# Substitutions in a minibinder against ribosomal protein eL31

The target is archaeal large ribosomal subunit protein eL31.

Target sequence: MAEERIYTIPLRDVKENVPSSKRAAKAIRYIKKFVAKHMKNENVKLSESVNEKVWERGIKKIPSKVRVRVKTQEDGSVSVEMAE

Starting binder: EEELSFEEAFRRFEDRAGSARREMVRALRRFFLGDPEEQKRAQAELDLSRDDAFDVFEALFGVDERLQRAFLEQVREKRPRLYRRYERWRRRQQ

In silico complex, binder last:
């Protein structure tokens, strides 16, 4: 079952509503919640590539959006990796 | 032998990380597993509450479940009170 979806996830809400010292961690949780909501599956696993993208400029400087590829795995989990 | 396994996994995780992520990973190690002075300095450097440091820990290490488990095993062994606080916090996230 190779269901694959591409999402562009804007992170403006995190930039606007989260103190800079917490932004990268909250961005990670925001991405997980976004995918869980849209895929209707709470078992979301982010790849190291997504982690590196969010954290690459430190805890305070997150990207404005991330473009991710989302797949349902054989074990029922949802994997998330950078699309580009 | 167990520490070598944790040490090896941690080193590899650091090596894969870019400089910003690596700095955070190291600061969290000091926060959780350092001696009391290291922990105090790491907490000040991070400028995060304990619960926020738990949140950052999960955000950073959640991508490597084996390392995360090994790390928490070290915390449970060396810092049982901190581990219980982490577990209580984690259950609240459910």
């Amino acid at each position: 079952m190779a269901e694959e979806r591409i999402y562009t996830i804007p992170l403006r809400d995190v930039k606007e509503n989260v103190p800079s010292s917490k932004r990268a961690a909250k961005a990670i949780r925001y991405i997980k919640k976004f995918v869980a909501k849209h895929m209707k599956n709470e078992n979301v696993k982010l790849s190291e590539s997504v982690n590196e993208k969010v954290w690459e400029r430190g805890i305070k400087k997150i990207p404005s959006k991330v473009r991710v590829r989302v797949k349902t795995q054989e074990d029922g989990s949802v994997s998330v990796e950078m699309a580009e | 032998e167990e520490e070598l396994s944790f040490e090896e996994a941690f080193r590899r995780f650091e090596d894969r990380a870019g400089s910003a992520r690596r700095e955070m990973v190291r600061a969290l190690r000091r926060f959780f597993l350092g001696d009391p002075e290291e922990q105090k300095r790491a907490q000040a450097e991070l400028d995060l509450s304990r619960d926020d440091a738990f949140d950052v820990f999960e955000a950073l290490f959640g991508v490597d479940e084996r390392l995360q488990r090994a790390f928490l095993e070290q915390v449970r062994e060396k810092r049982p009170r901190l581990y219980r606080r982490y577990e209580r916090w984690r259950r609240r996230q459910q």

Every structure and every change in binding described here is a prediction, not a measurement.

## Helix 4 and the surface around target Trp55

The first variant puts Ala17Lys, Asp52Trp and Glu58Trp into the starting binder and ranks far worse. No reliable complex is modelled. Binder Asp52 and Glu58 originally form salt bridges with target Lys22 and Arg29, respectively, which bulky, neutral tryptophans cannot replace. The starting design remains the template, the best design so far and the basis for the next variant.

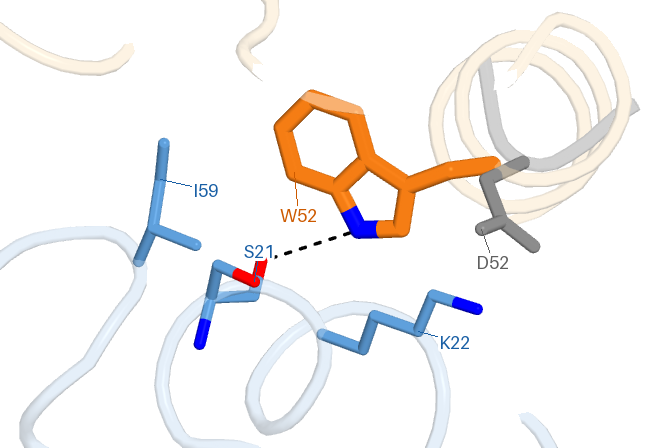
Asp52Trp near target Ser21, Lys22 and Ile59, with the old side chain gray, the new one orange and target residues blue. Each close-up shows one of several predicted models, with close polar atoms joined by dashes; the text counts only contacts that most of the models share.

Leu60Ile is predicted to improve binding and becomes the template. Both side chains rest against target Trp55, with a backbone hydrogen bond to target Asn51. Binder Ala59 now adds its own backbone bond to that asparagine, so the different branching may seat helix 4 more favorably.

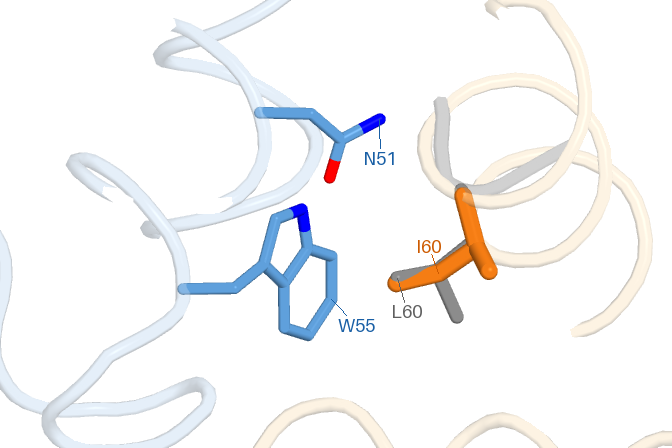
Leu60Ile beside target Asn51 and Trp55.

Ala17Ser, Arg21Gln and Glu58Tyr together are predicted to be very damaging, leaving the binder's placement uncertain. In the template, Arg21 pairs with target Glu48 and Glu52 while lying against target Asn51 and Trp55. Glutamine lacks its charge, and tyrosine cannot form the salt bridge to target Arg29. Either loss could contribute.

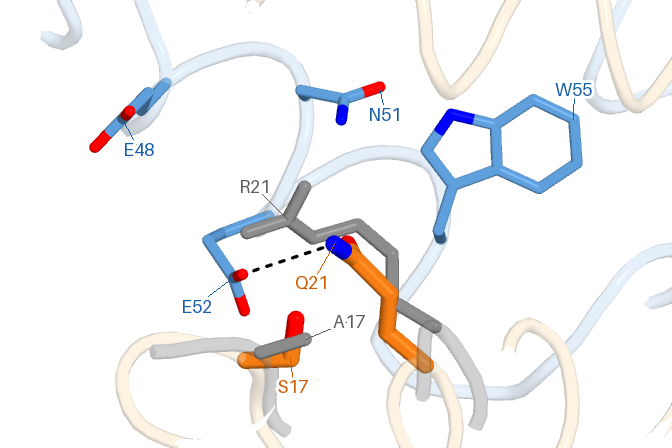
Arg21Gln and Ala17Ser with target Glu48, Asn51, Glu52 and Trp55.

With Asp55Asn, predicted binding is weaker. The aspartate's salt bridges to target Lys26 and Arg29 give way to a hydrogen bond to the arginine, and binder Glu58 loses its bridge too. Since the side chain keeps nearly the same shape, this basic patch probably prefers a negative charge.

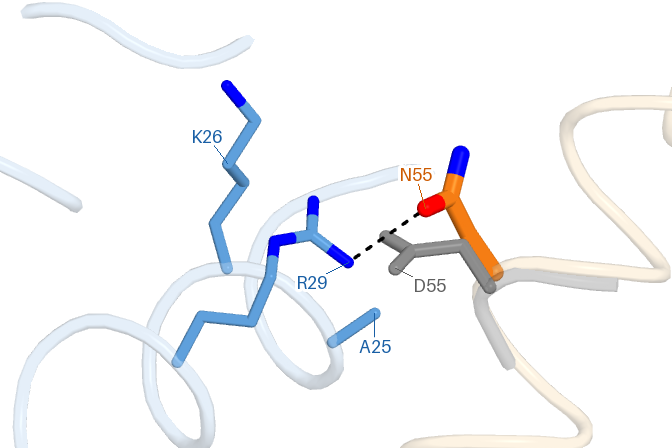
Asp55Asn facing target Ala25, Lys26 and Arg29.

Combining Gly18Leu, Ser49Thr and Val63Gly ranks far worse and gives no dependable complex. Glycine removes the side chain that sits against target Leu46, Ser47, Glu48 and Asn51. Leucine may also distort the loop where binder Gly18 makes a backbone hydrogen bond to target Glu52. Binder Ser49 has no consistent contact to lose.

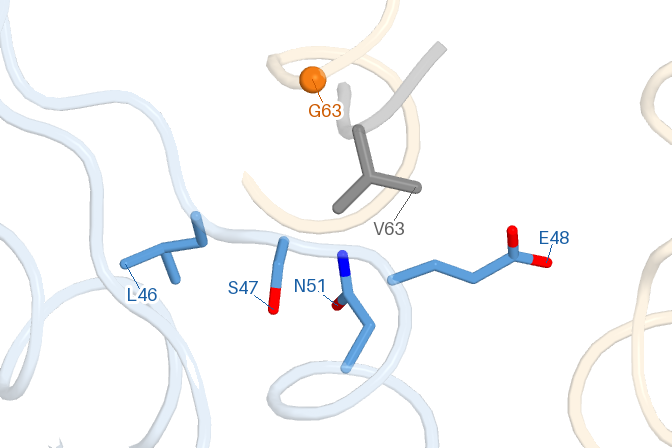
Val63Gly with target Leu46, Ser47, Glu48 and Asn51.

Ile60Val is predicted to bind much worse. Valine keeps the contacts with target Asn51 and Trp55, although binder Glu58 loses its bridge to target Arg29. A smaller side chain may fill the space less well, but the contacts hardly explain so large a drop.

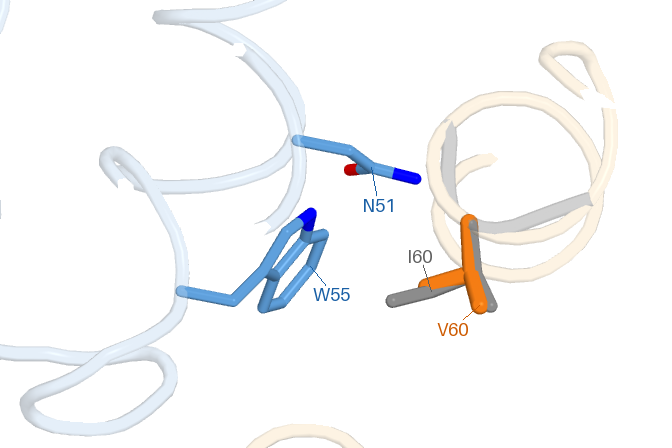
Ile60Val next to target Asn51 and Trp55.

## The loop at binder position 48 and the charged patches

Leu48Gly ranks worse than the template, which still carries only Leu60Ile. Leucine brushes target Ser21 and Ile59, whereas glycine makes no lasting contact. Other contacts rearrange: binder Asp47 reaches target Ser21, for example, while binder Ile60 loses its bond to target Asn51 and binder Val63 leaves target Leu46. A more flexible loop may hold helix 4 less precisely.

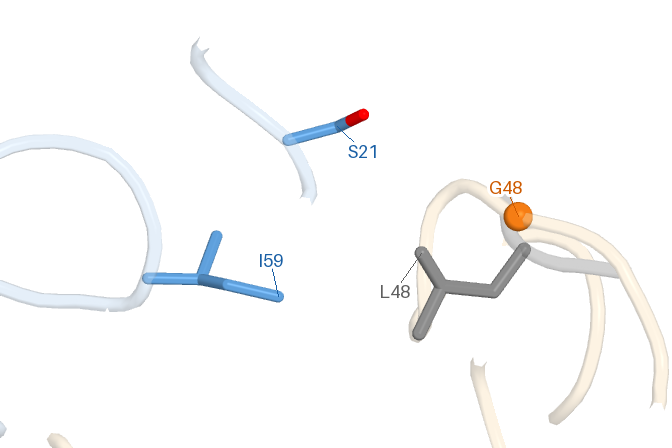
Leu48Gly near target Ser21 and Ile59.

Arg21Tyr, Asp55Met and Ile60His are jointly predicted to impair binding severely, and no clear binding arrangement emerges. The variant removes charges facing both the target's acidic patch (Glu48, Glu52) and its basic patch (Lys26, Arg29), and puts a polar ring beside target Trp55. These effects cannot be separated.

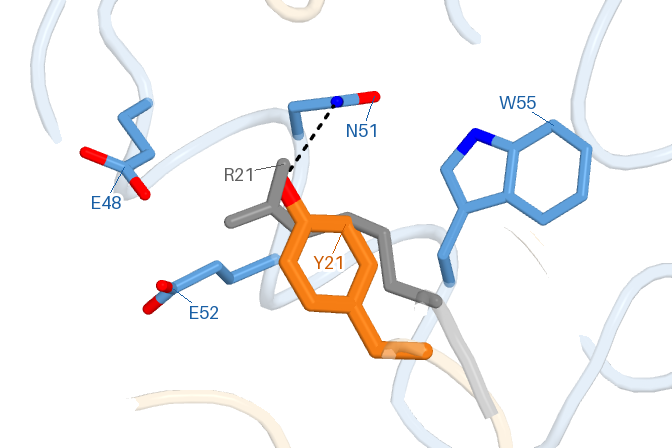
Arg21Tyr among target Glu48, Asn51, Glu52 and Trp55.

Asp55Glu is predicted to be tolerated, ranking about level with the template, and is not kept. The longer acid lies against target Lys26 and keeps that salt bridge. Binder positions 55 and 58 both lose their bridges to target Arg29, and binder Ile60 loses its bond to target Asn51. Set beside Asp55Asn, this suggests that charge matters more here than the exact pairing.

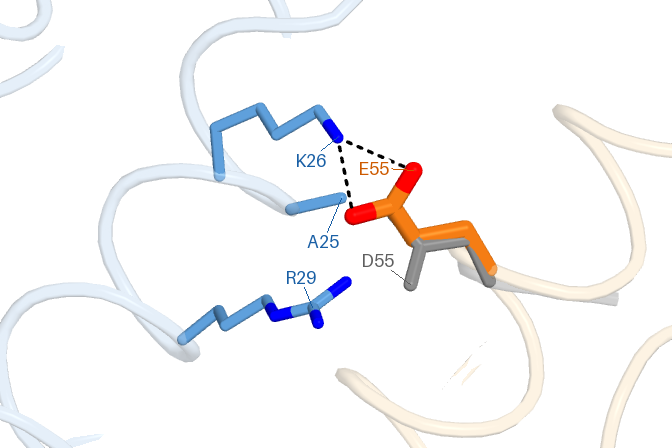
Asp55Glu with target Ala25, Lys26 and Arg29.

The variant with Asp52Glu, Ala59Arg and Val63Ser ranks far worse and cannot be placed reliably. Binder Ala59 fits against target Ala25 and Ile28, where arginine would probably be crowded and close to other positive charges. Serine also gives up valine's nonpolar surface, while position 52 keeps its charge but changes its reach.

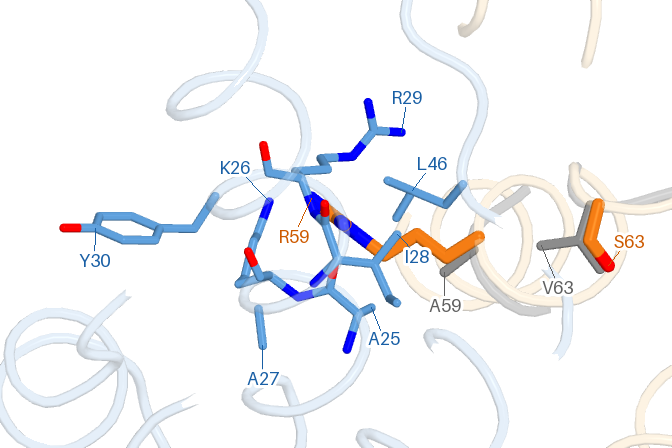
Ala59Arg and Val63Ser laid onto the template's pose, with target Ala25, Ile28, Arg29 and Leu46.

For Arg16Phe, Arg21Gln and Val63Ala, predicted binding is much weaker, with no trustworthy complex. Both binder arginines pair with target Glu48 in the template, so replacing them plausibly leaves the acidic patch without partners. Alanine also offers less surface to target Leu46.

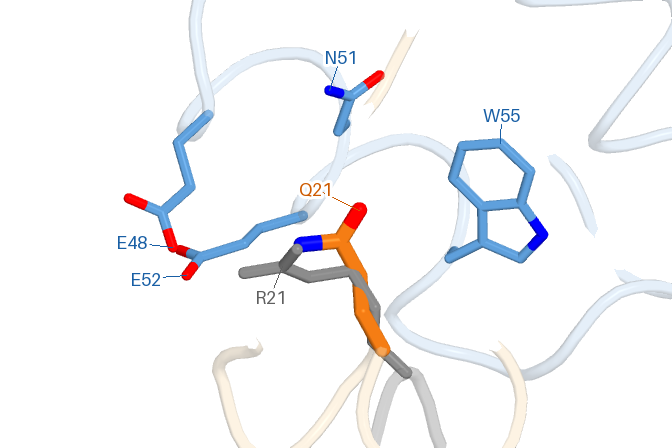
Arg21Gln facing target Glu48, Asn51, Glu52 and Trp55.

Arg16His, Asp55Val and Val63Ile together rank far worse, and the docking is again uncertain. Isoleucine is a modest enlargement, but it arrives with substitutions that remove charges facing target Glu48, Lys26 and Arg29. The result therefore says little about isoleucine alone.

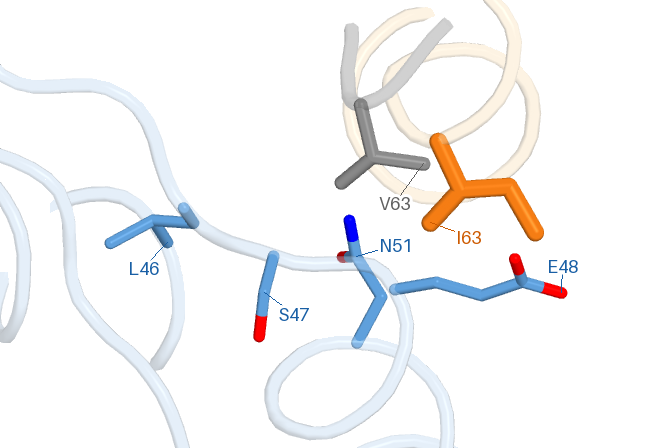
Val63Ile beside target Leu46, Ser47, Glu48 and Asn51.

## The target's Glu48 helix and the loop after it

Ala20Val, Leu48Ile and Ile60Asn are together predicted to be advantageous, and all three enter the template. Where alanine only grazes the surface, binder Val20 sits against target Glu56 and Arg57. Binder Ile48 meets target Ser21 and Ile59 more fully, and binder Asn60 preserves the contacts with target Asn51 and Trp55.

Among other shifts, binder Asp47 gains a salt bridge to target Lys60, while binder Asp55 loses its bridge to target Lys26. Closer packing around the target loop may explain the gain, but no single substitution can take the credit.

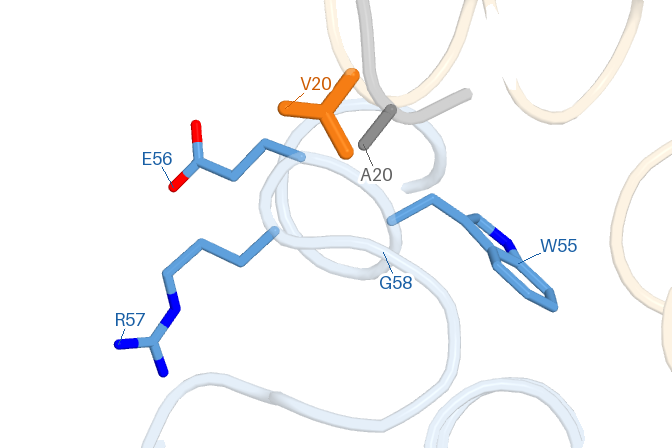
Ala20Val with target Trp55, Glu56, Arg57 and Gly58.

Phe13Arg is predicted to bind much worse than this new template. Arginine keeps the contact with target Glu48 and even adds a salt bridge, while binder Val20 loses touch with target Glu56 and binder Met24 gains target Gly58. These contacts do not readily explain the drop. Perhaps the aromatic ring helps support the binder's own helices.

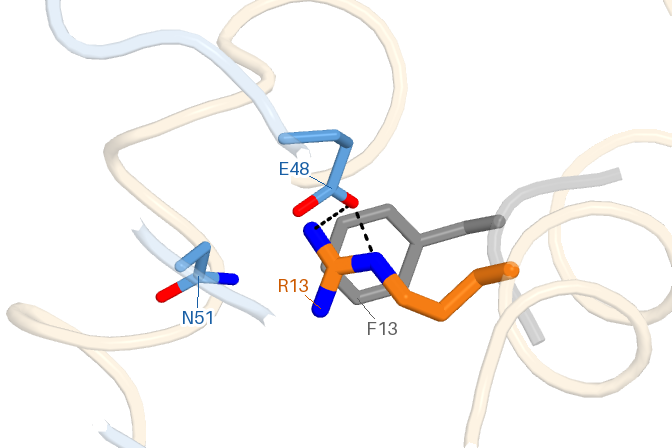
Phe13Arg near target Glu48 and Asn51.

Asn60Gln, Val63His and Glu65Thr in combination rank far worse. Glutamine still touches target Trp55 but loses the backbone bond to target Asn51. Histidine only skims target Leu46 and Asn51, where valine fits closely, and threonine drops the salt bridge to target Lys45. This end of the interface appears to loosen, even though binder Asp64 no longer sits near the like charge of target Glu48.

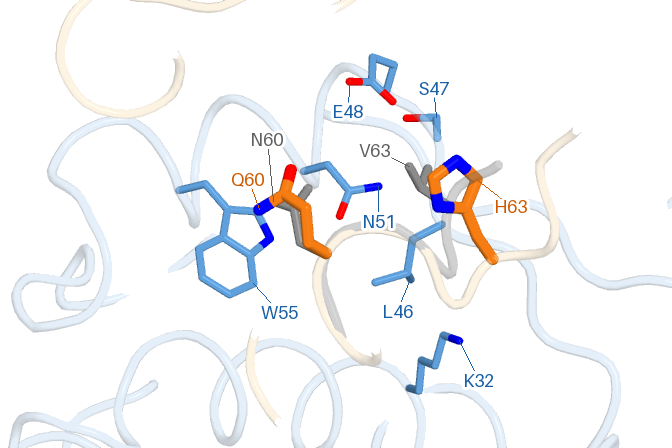
Val63His and Asn60Gln with target Leu46, Glu48, Asn51 and Trp55.

Asn60Leu, which restores the starting residue, is predicted to be strongly damaging. The contacts with target Asn51 and Trp55 persist, so they leave the result unexplained. Asparagine is favored over leucine in this template, as isoleucine is in the starting design, suggesting that exact shape matters more than hydrophobicity.

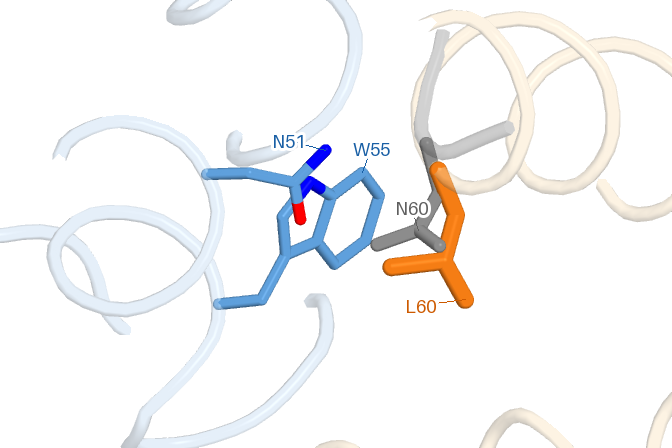
Asn60Leu beside target Asn51 and Trp55.

## Binder helix 2 and the loop before it

With Arg21Leu, Met24Trp and Ala59Met, predicted binding is far weaker and no convincing complex forms. Leucine cannot pair with the target's glutamates. Binder Met24 and Ala59 both lie against target Trp55 in the template, so larger side chains may also overfill the center of the interface.

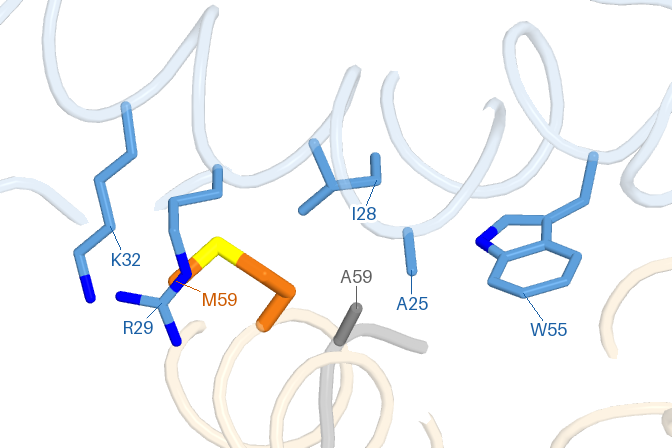
Ala59Met among target Ala25, Ile28, Arg29, Lys32 and Trp55.

Arg21Glu alone ranks far worse, leaving no well-defined complex. Arginine bridges to target Glu48 and Glu52 and lies along target Trp55. Glutamate is shorter and would likely be repelled by those acids, consistent with the poor ranking of every other variant that replaces binder Arg21.

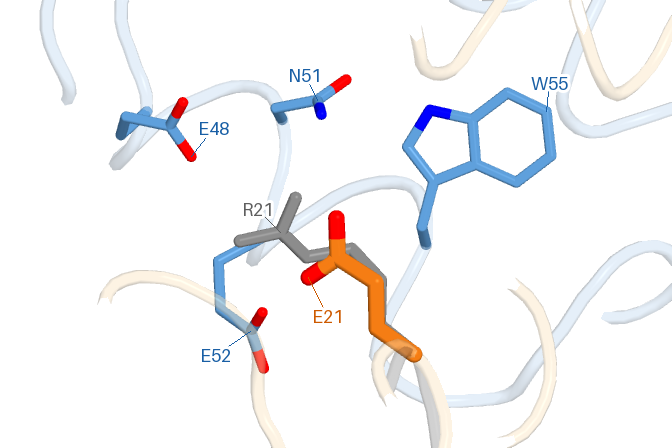
Arg21Glu laid onto the template's pose, with target Glu48, Asn51, Glu52 and Trp55.

Ala17Tyr is predicted to impair binding greatly, and the binder's position becomes uncertain. Alanine makes only glancing contact with target Glu52, but light contact need not mean spare room. A large ring may clash or disturb the backbone bond made by neighboring binder Gly18.

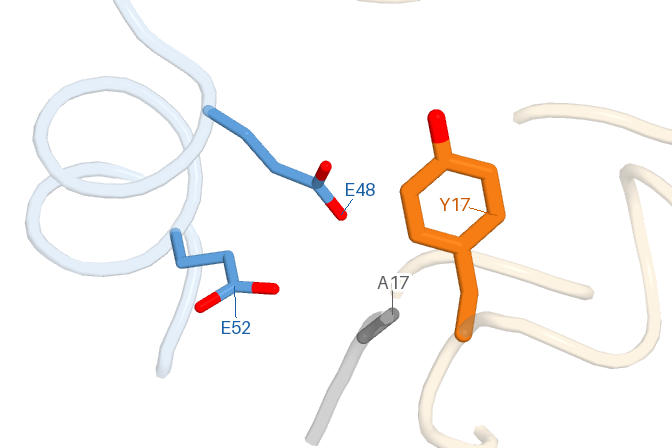
Ala17Tyr near target Glu48 and Glu52.

## What the target wants from a binder

The best design overall carries Ala20Val, Leu48Ile and Leu60Asn relative to the start. It ranks better than the starting binder, and its interface is modelled with confidence.

Final binder: EEELSFEEAFRRFEDRAGSVRREMVRALRRFFLGDPEEQKRAQAELDISRDDAFDVFEANFGVDERLQRAFLEQVREKRPRLYRRYERWRRRQQ

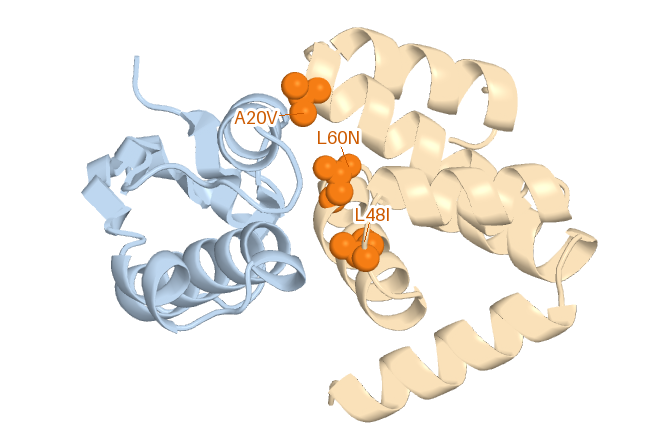
The final complex, with the target pale blue, the binder pale orange and side chains that differ from the start as orange spheres.

The predictions favor close packing around target Trp55, flanked by complementary charges. Binder Arg21, supported by Arg16, supplies positive charge to the target's acidic patch. Acids at binder positions 47, 52 and 65 meet target Lys60, Lys22 and Lys45, respectively, while those at 55 and 58 meet target Arg29.

For packing, the favored binder uses small or medium nonpolar side chains at Val20, Met24, Ile48, Val56, Ala59 and Val63. It also keeps aromatic Phe13, a compact loop at Ala17 and Gly18, and Asn60 against target Asn51 and Trp55.

On the binder, the predictions argue against reversing Arg21's charge, neutralizing Asp55, or placing a large ring at 17, glycine at 48 or arginine at 13. Position 60 needs particular care, because even a conservative substitution can keep the same local contacts and sharply weaken predicted binding.